# Side-chain substitutions in a minibinder against a flavodoxin domain-containing protein

The target was a flavodoxin domain-containing protein from *Dorea longicatena*.

Target sequence: MILYFSATGNGKYIAEQIAEKTDEKCMSIVDCICEDKYCFSNEKIFGMVVPTYFWRLPRIVAEYLGKLRIENCGYTFFLASYGTTTGEAGSMAKKIMAHNGQNFDAYYSVIMLDTWTPVFDLTNKNRVDKWLSDGKKQLKLVIGNIMSKRKGNFVDRKLYSRKPEL

Starting minibinder sequence: GRHRRFTLEAVQAFLQRAKALAKKAENNKDLQEALEEFIKEFEAFMEELEEADKKDGEERREIIIEIMRQLFEEFEEFIEFLEAVLQ

All structures and binding outcomes described here were computed, and none was measured experimentally.

## The second and third helices and a connecting loop

The first candidate combined F45->Y in the binder's second helix with R60->I in its third. F45 had packed against target F5 and A7, while R60 had formed a salt bridge with target D31 and rested against C34. The candidate was predicted to bind more weakly than the parent sequence (the best design so far, here the starting one) and was dropped. Tyrosine kept the phenylalanine's contacts, but isoleucine lost the salt bridge and only grazed C34. That missing charge pair was a plausible cause, although the substitutions were not tested separately.

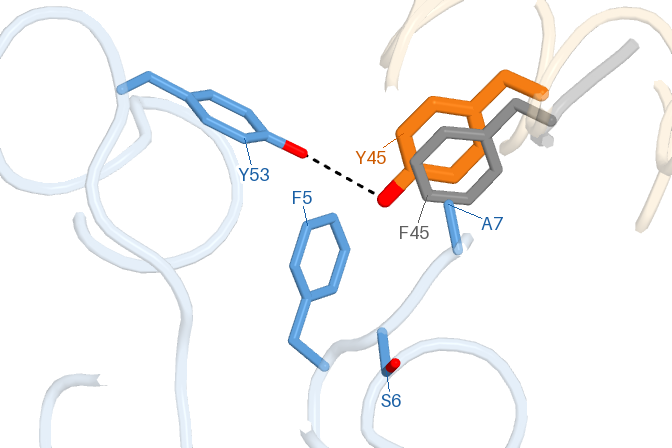
F45->Y beside target F5, S6, A7 and Y53, with the old side chain in gray, the new one in orange and target residues in blue. Dashes in these pictures mark polar contacts in a single prediction; the text follows the consensus of the predictions, so the two can differ.

E41->F altered a second-helix glutamate that had both hydrogen-bonded to and packed against target T8 and Y53. A large predicted loss followed, and the substitution was discarded. The complex could not be modelled with confidence, so the new contacts were unknown. A phenyl ring cannot replace a carboxylate's hydrogen bonds, and its bulk may also have suited the site poorly.

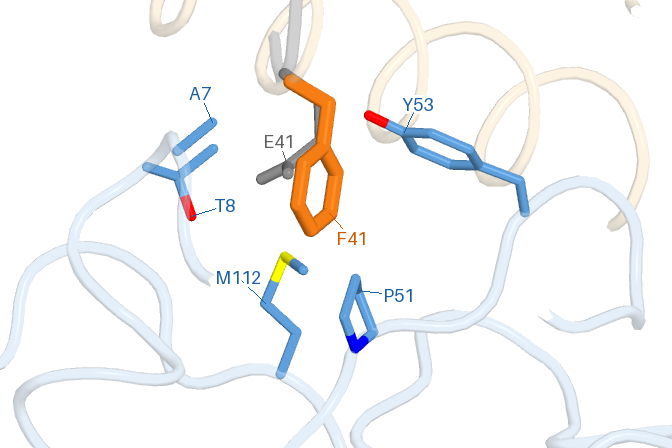
E41->F with target A7, T8, P51, Y53 and M112.

N28->D placed a negative charge in the loop before the binder's second helix, where the asparagine had made no consistent contact with the target. Predicted binding was essentially unchanged, and the parent sequence was retained. The aspartate found no steady partner either, which probably explained why the charge mattered little in this background.

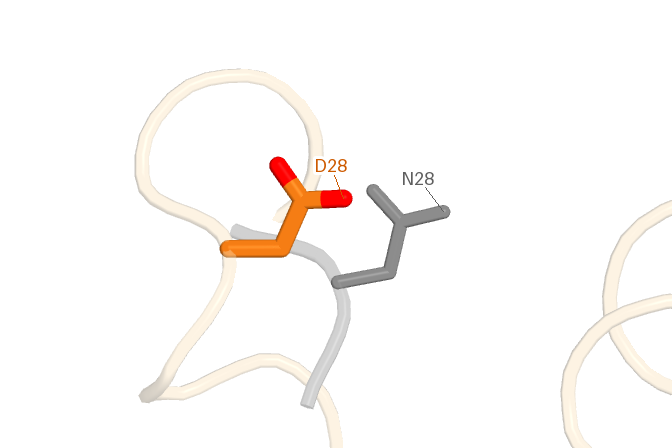
N28->D, with no target residue near enough to be drawn.

In the third helix, I67->K replaced an isoleucine that had lain against target F5 and I60. This candidate was predicted to bind far more weakly and was not kept. No reliable bound arrangement emerged. Lysine probably brought a charge into a nonpolar contact, where little could compensate for the water it had to shed.

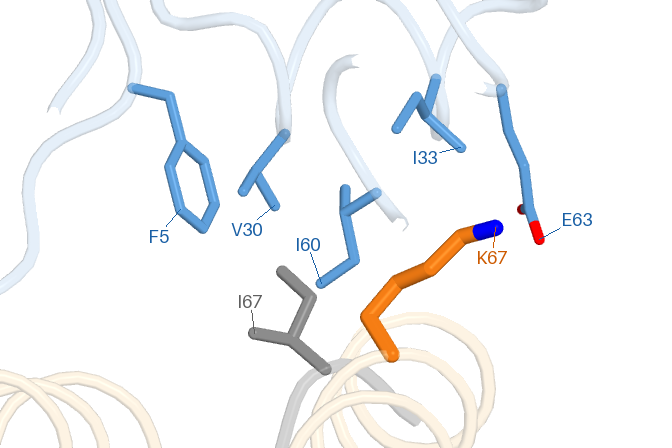
I67->K among target F5, V30, I33, I60 and E63.

## Around target W55 and the C-terminal tail

D30->P changed an aspartate near the start of the binder's second helix that had touched target T84. The result was a predicted gain, and the candidate became the parent sequence. Proline kept the T84 contact and also reached P164 in the target's tail, although binder E33 no longer packed against T84. Proline is often well tolerated in the first turn of a helix, and here it may have steadied the backbone while offering the tail a nonpolar surface.

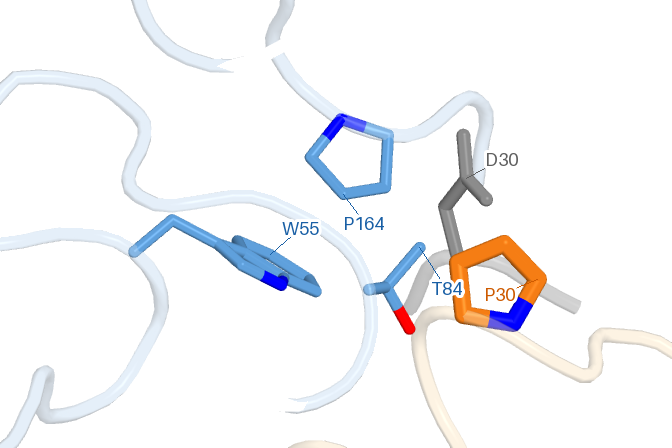
D30->P with target W55, T84 and P164.

F81->Y added a hydroxyl to a third-helix ring that had only brushed target L166. The candidate was predicted to bind more tightly, so Y81 was carried forward with P30. The tyrosine lay against target K163. Elsewhere, binder E36 gained contact with target F120, and binder E37 lost a hydrogen bond to the backbone of target G83. A ring with a polar tip may have suited the lysine, whose hydrocarbon chain ends in a charge, though no hydrogen bond between them was seen.

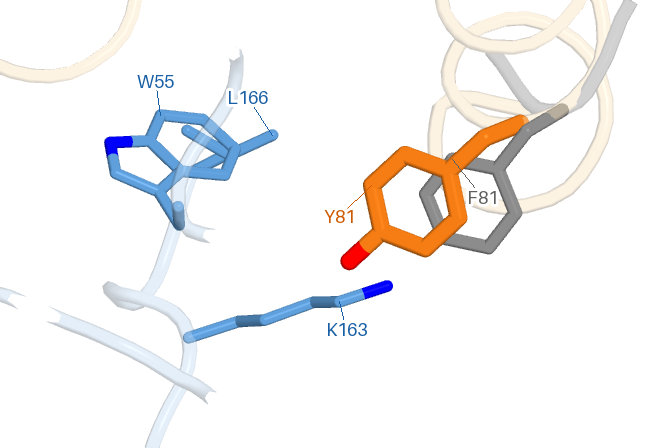
F81->Y with target W55, K163 and L166.

L31->I rearranged the branching of a second-helix side chain that had made marginal contact with target W55 and L166. Predicted binding stayed about the same, and leucine was retained. Isoleucine sat more fully against both residues, and binder E37 and E74 picked up contacts with target M112 and F54, respectively. Evidently, added contacts did not guarantee a predicted gain.

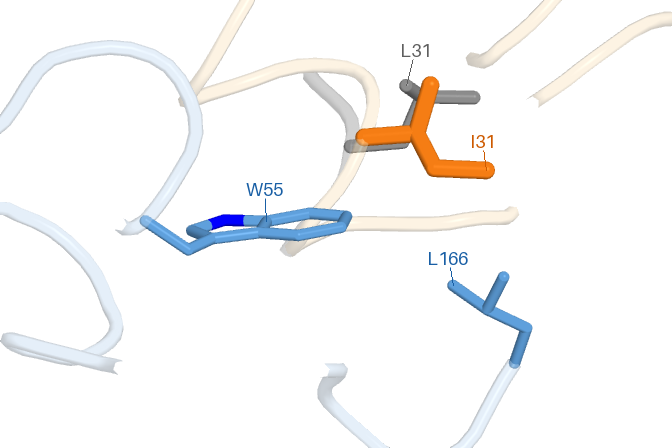
L31->I beside target W55 and L166.

## The nonpolar face and its border at target R59

The next candidate paired L35->I with F45->M, both in the second helix. L35 had been at the edge of contact with target F54, and F45 had packed against target F5 and A7. The pair produced a large predicted loss and was set aside. Isoleucine remained marginal at F54, while methionine kept A7 but lost F5. Other contacts shifted too, with binder P30 leaving target P164 and binder I63 leaving target I33. Removing the aromatic ring may have loosened the fit, but a β-branched residue at position 35 could also have disturbed the helix.

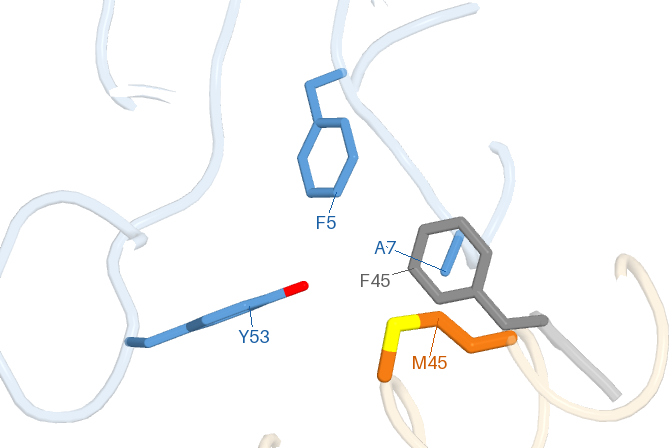
F45->M, one of the paired substitutions, with target F5, A7 and Y53.

I63->S put a small polar residue in the third helix, where isoleucine had covered target I33 and C34. Binding was predicted to be much weaker, and the parent sequence stood. Serine reached C34 but not I33, and binder E41 lost its hydrogen bond to target T8. A new salt bridge between binder E33 and target R127 did not make up the difference. Serine probably offered too little hydrocarbon to cover this nonpolar patch.

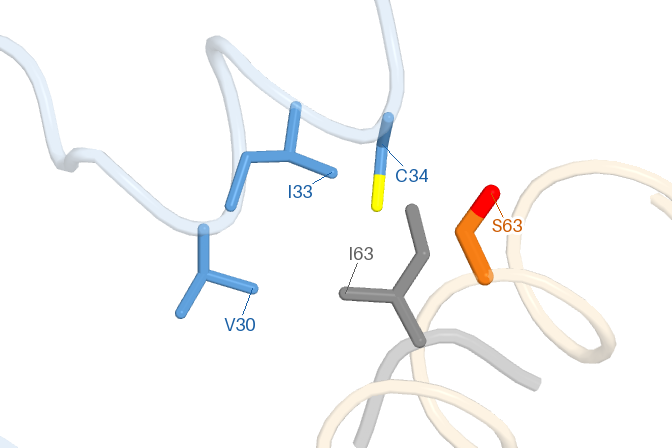
I63->S facing target V30, I33 and C34.

F75->W and E77->I were introduced together in the third helix. F75 had rested on target F54, and E77 had formed a salt bridge with target R59. The candidate suffered a large predicted loss and was abandoned. Its position on the target was too uncertain for contacts to be assigned. The larger indole may have crowded F54, and isoleucine could not pair with arginine, so either substitution might have been responsible.

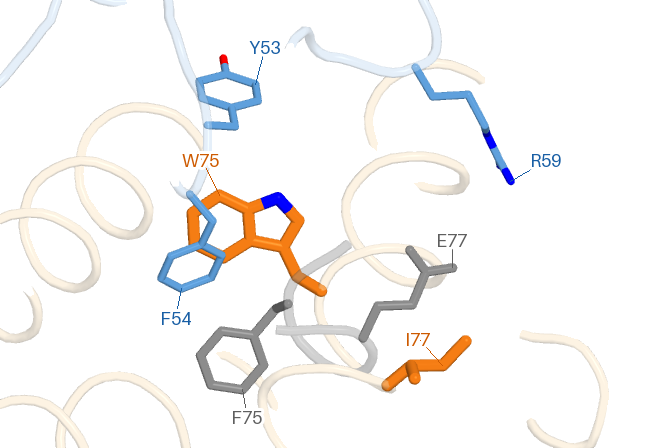
F75->W and E77->I with target Y53, F54 and R59.

Another third-helix candidate combined I67->Y with Q70->D. I67 had contacted target F5 and I60. Q70 had lain against target R59 and I60, hydrogen-bonding to the I60 backbone and to target E63. This candidate was predicted to bind far more weakly and was rejected. Again, no dependable complex was obtained. Tyrosine may have been too bulky for a site that seemed to favor a compact nonpolar residue. Aspartate, shorter than glutamine and lacking its hydrogen-bond donor, might also have been repelled by target E63.

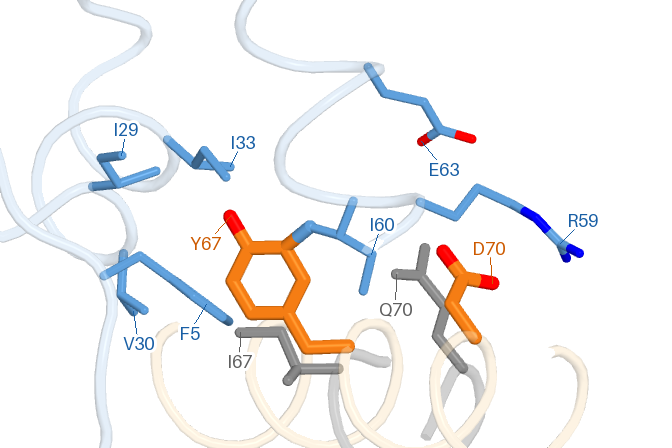
I67->Y and Q70->D with target F5, I33, R59, I60 and E63.

## The binder loop and the edges of the interface

N28->Y returned to the binder's loop, where the asparagine in the current parent sequence touched target L166. The outcome was a large predicted loss, so N28 stayed. Tyrosine contacted target P164 as well as L166, and binder P30 gained contact with target Y160. These contacts did not explain the loss, although the ring may have forced the loop or the target's tail into a less favorable shape.

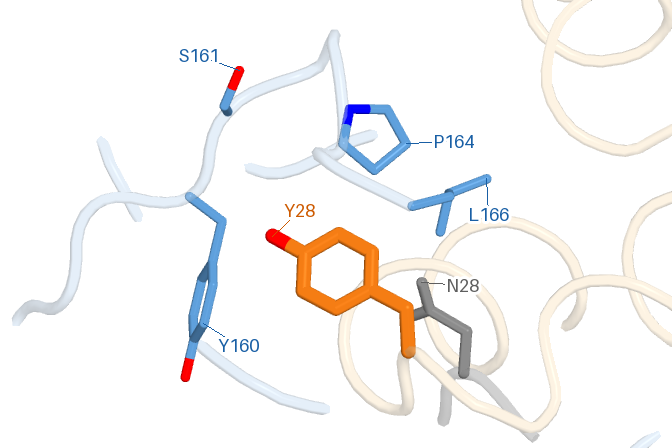
N28->Y near target Y160, S161, P164 and L166.

E74->N shortened and neutralized a third-helix glutamate that had packed against target R59 and hydrogen-bonded to its backbone. The candidate was predicted to bind much more weakly and was not carried forward. Asparagine still touched R59 and hydrogen-bonded to it, but no longer to the backbone. Binder Y81 also lost target K163, and binder K40 lost target T115. Glutamate's reach and charge probably both helped to seat the helix beside the arginine.

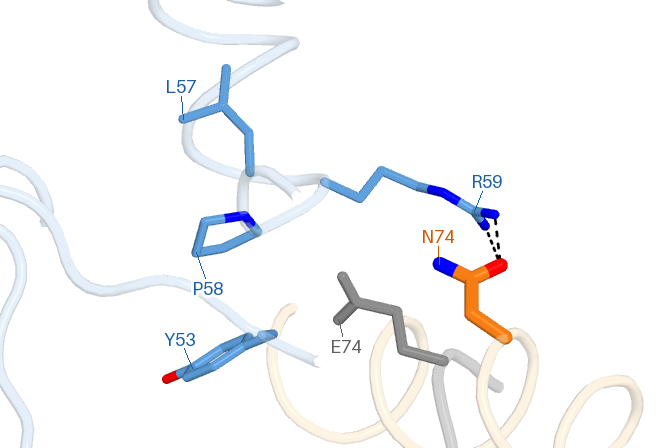
E74->N with target Y53, L57, P58 and R59.

E48->Q in the second helix was combined with I63->V in the third. E48 had made only glancing contact with target S6 and A7, while I63 had covered target I33 and C34. Together they gave a predicted gain, and this candidate became the parent sequence. Glutamine hydrogen-bonded to the backbone of S6 and A7, and valine kept the isoleucine's contacts. Binder E41 gained packing on target A7 while losing it on T8. The amide, which can donate as well as accept hydrogen bonds, may have suited the target loop better than a carboxylate, and valine, unlike serine, remained nonpolar. Neither substitution could be credited alone.

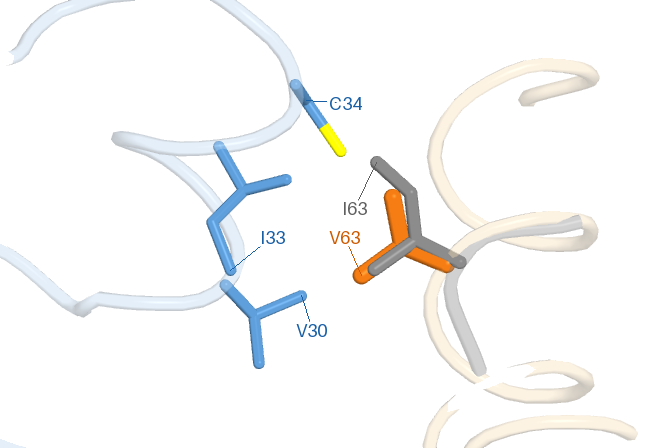
I63->V, one of the paired substitutions, facing target V30, I33 and C34.

L31->E and A34->E introduced acidic side chains into the second helix. L31 had skimmed target W55 and L166, and A34 had sat against W55. Binding was predicted to be weaker, and both were discarded. E31 packed against W55, while E34 contacted target F54 and W55 and hydrogen-bonded to W55, T84 and the F54 backbone. Binder P30, however, lost target T84 and P164, and binder E33 lost its hydrogen bond to T84. The cost of holding charges against an aromatic surface, together with these disruptions, may have outweighed the new bonds.

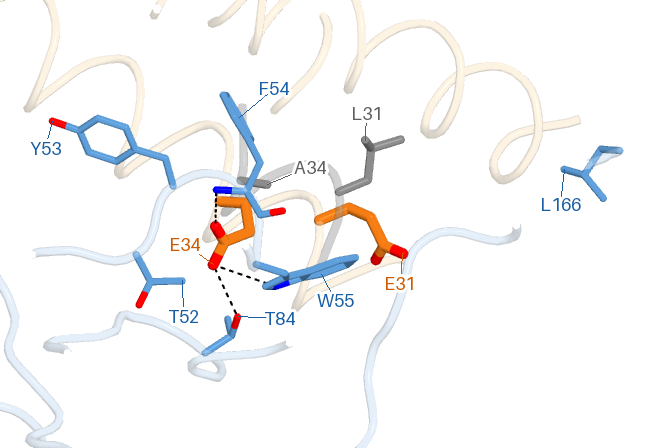
L31->E and A34->E with target Y53, F54, W55, T84 and L166.

N28->D was then tried in the updated parent sequence, where the loop asparagine lightly touched target L166. This time it brought a large predicted loss and was rejected. Aspartate hydrogen-bonded to target Y160 and formed a salt bridge with R162. Meanwhile, binder P30 lost target P164, binder E77 lost its salt bridge with target R59, and binder F78 left target W55. Engaging the tail may have pulled the interface away from more useful contacts, a cost that would not have arisen earlier, when the aspartate had no partner.

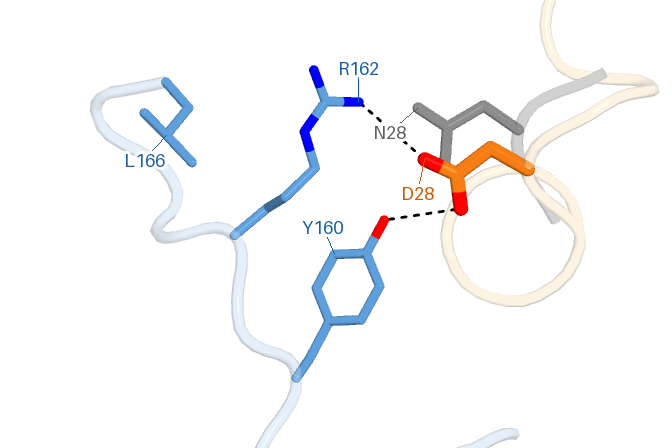
N28->D near target Y160, R162 and L166.

## What the target favored

The best design overall carried D30->P, E48->Q, I63->V and F81->Y. It was predicted to bind far more tightly than the starting design, and its interface was modelled with confidence.

Final minibinder sequence: GRHRRFTLEAVQAFLQRAKALAKKAENNKPLQEALEEFIKEFEAFMEQLEEADKKDGEERREVIIEIMRQLFEEFEEFIEYLEAVLQ

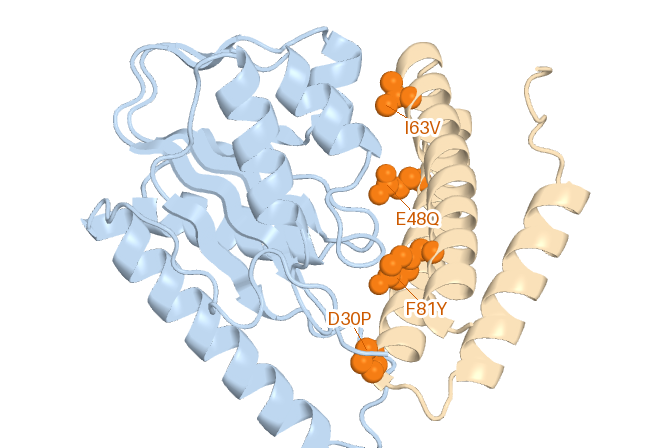
The whole final complex, with the target in pale blue, the binder in pale orange and side chains that differ from the start as orange spheres.

The predictions favored a nonpolar face spanning the binder's second and third helices. It presented an aromatic F45 to target F5 and A7, a compact I67 to target F5 and I60, and valine or isoleucine at position 63 to target I33 and C34. Binder A34, F38, L71, F75 and F78 covered target Y53, F54 and W55, although their individual contributions were not isolated.

Around this face, the predictions favored well-placed polar groups. Binder E41 hydrogen-bonded to target T8 and Y53, and E74 to the backbone of target R59, whose charge paired with binder E73 and E77. With less direct support, they favored binder Q48 at the backbone of target S6 and A7, Q70 at target I60 and E63, and R60 opposite target D31. At the target's tail, binder P30 against P164 and Y81 against K163 each brought a predicted gain.

The predictions disfavored charged or small polar residues on the nonpolar patches, and replacement of E41 or E74 by side chains unable to reproduce their hydrogen bonds. They also argued against tyrosine or aspartate at binder position 28 once that loop lay against the target's tail, where extra contacts accompanied weaker predicted binding.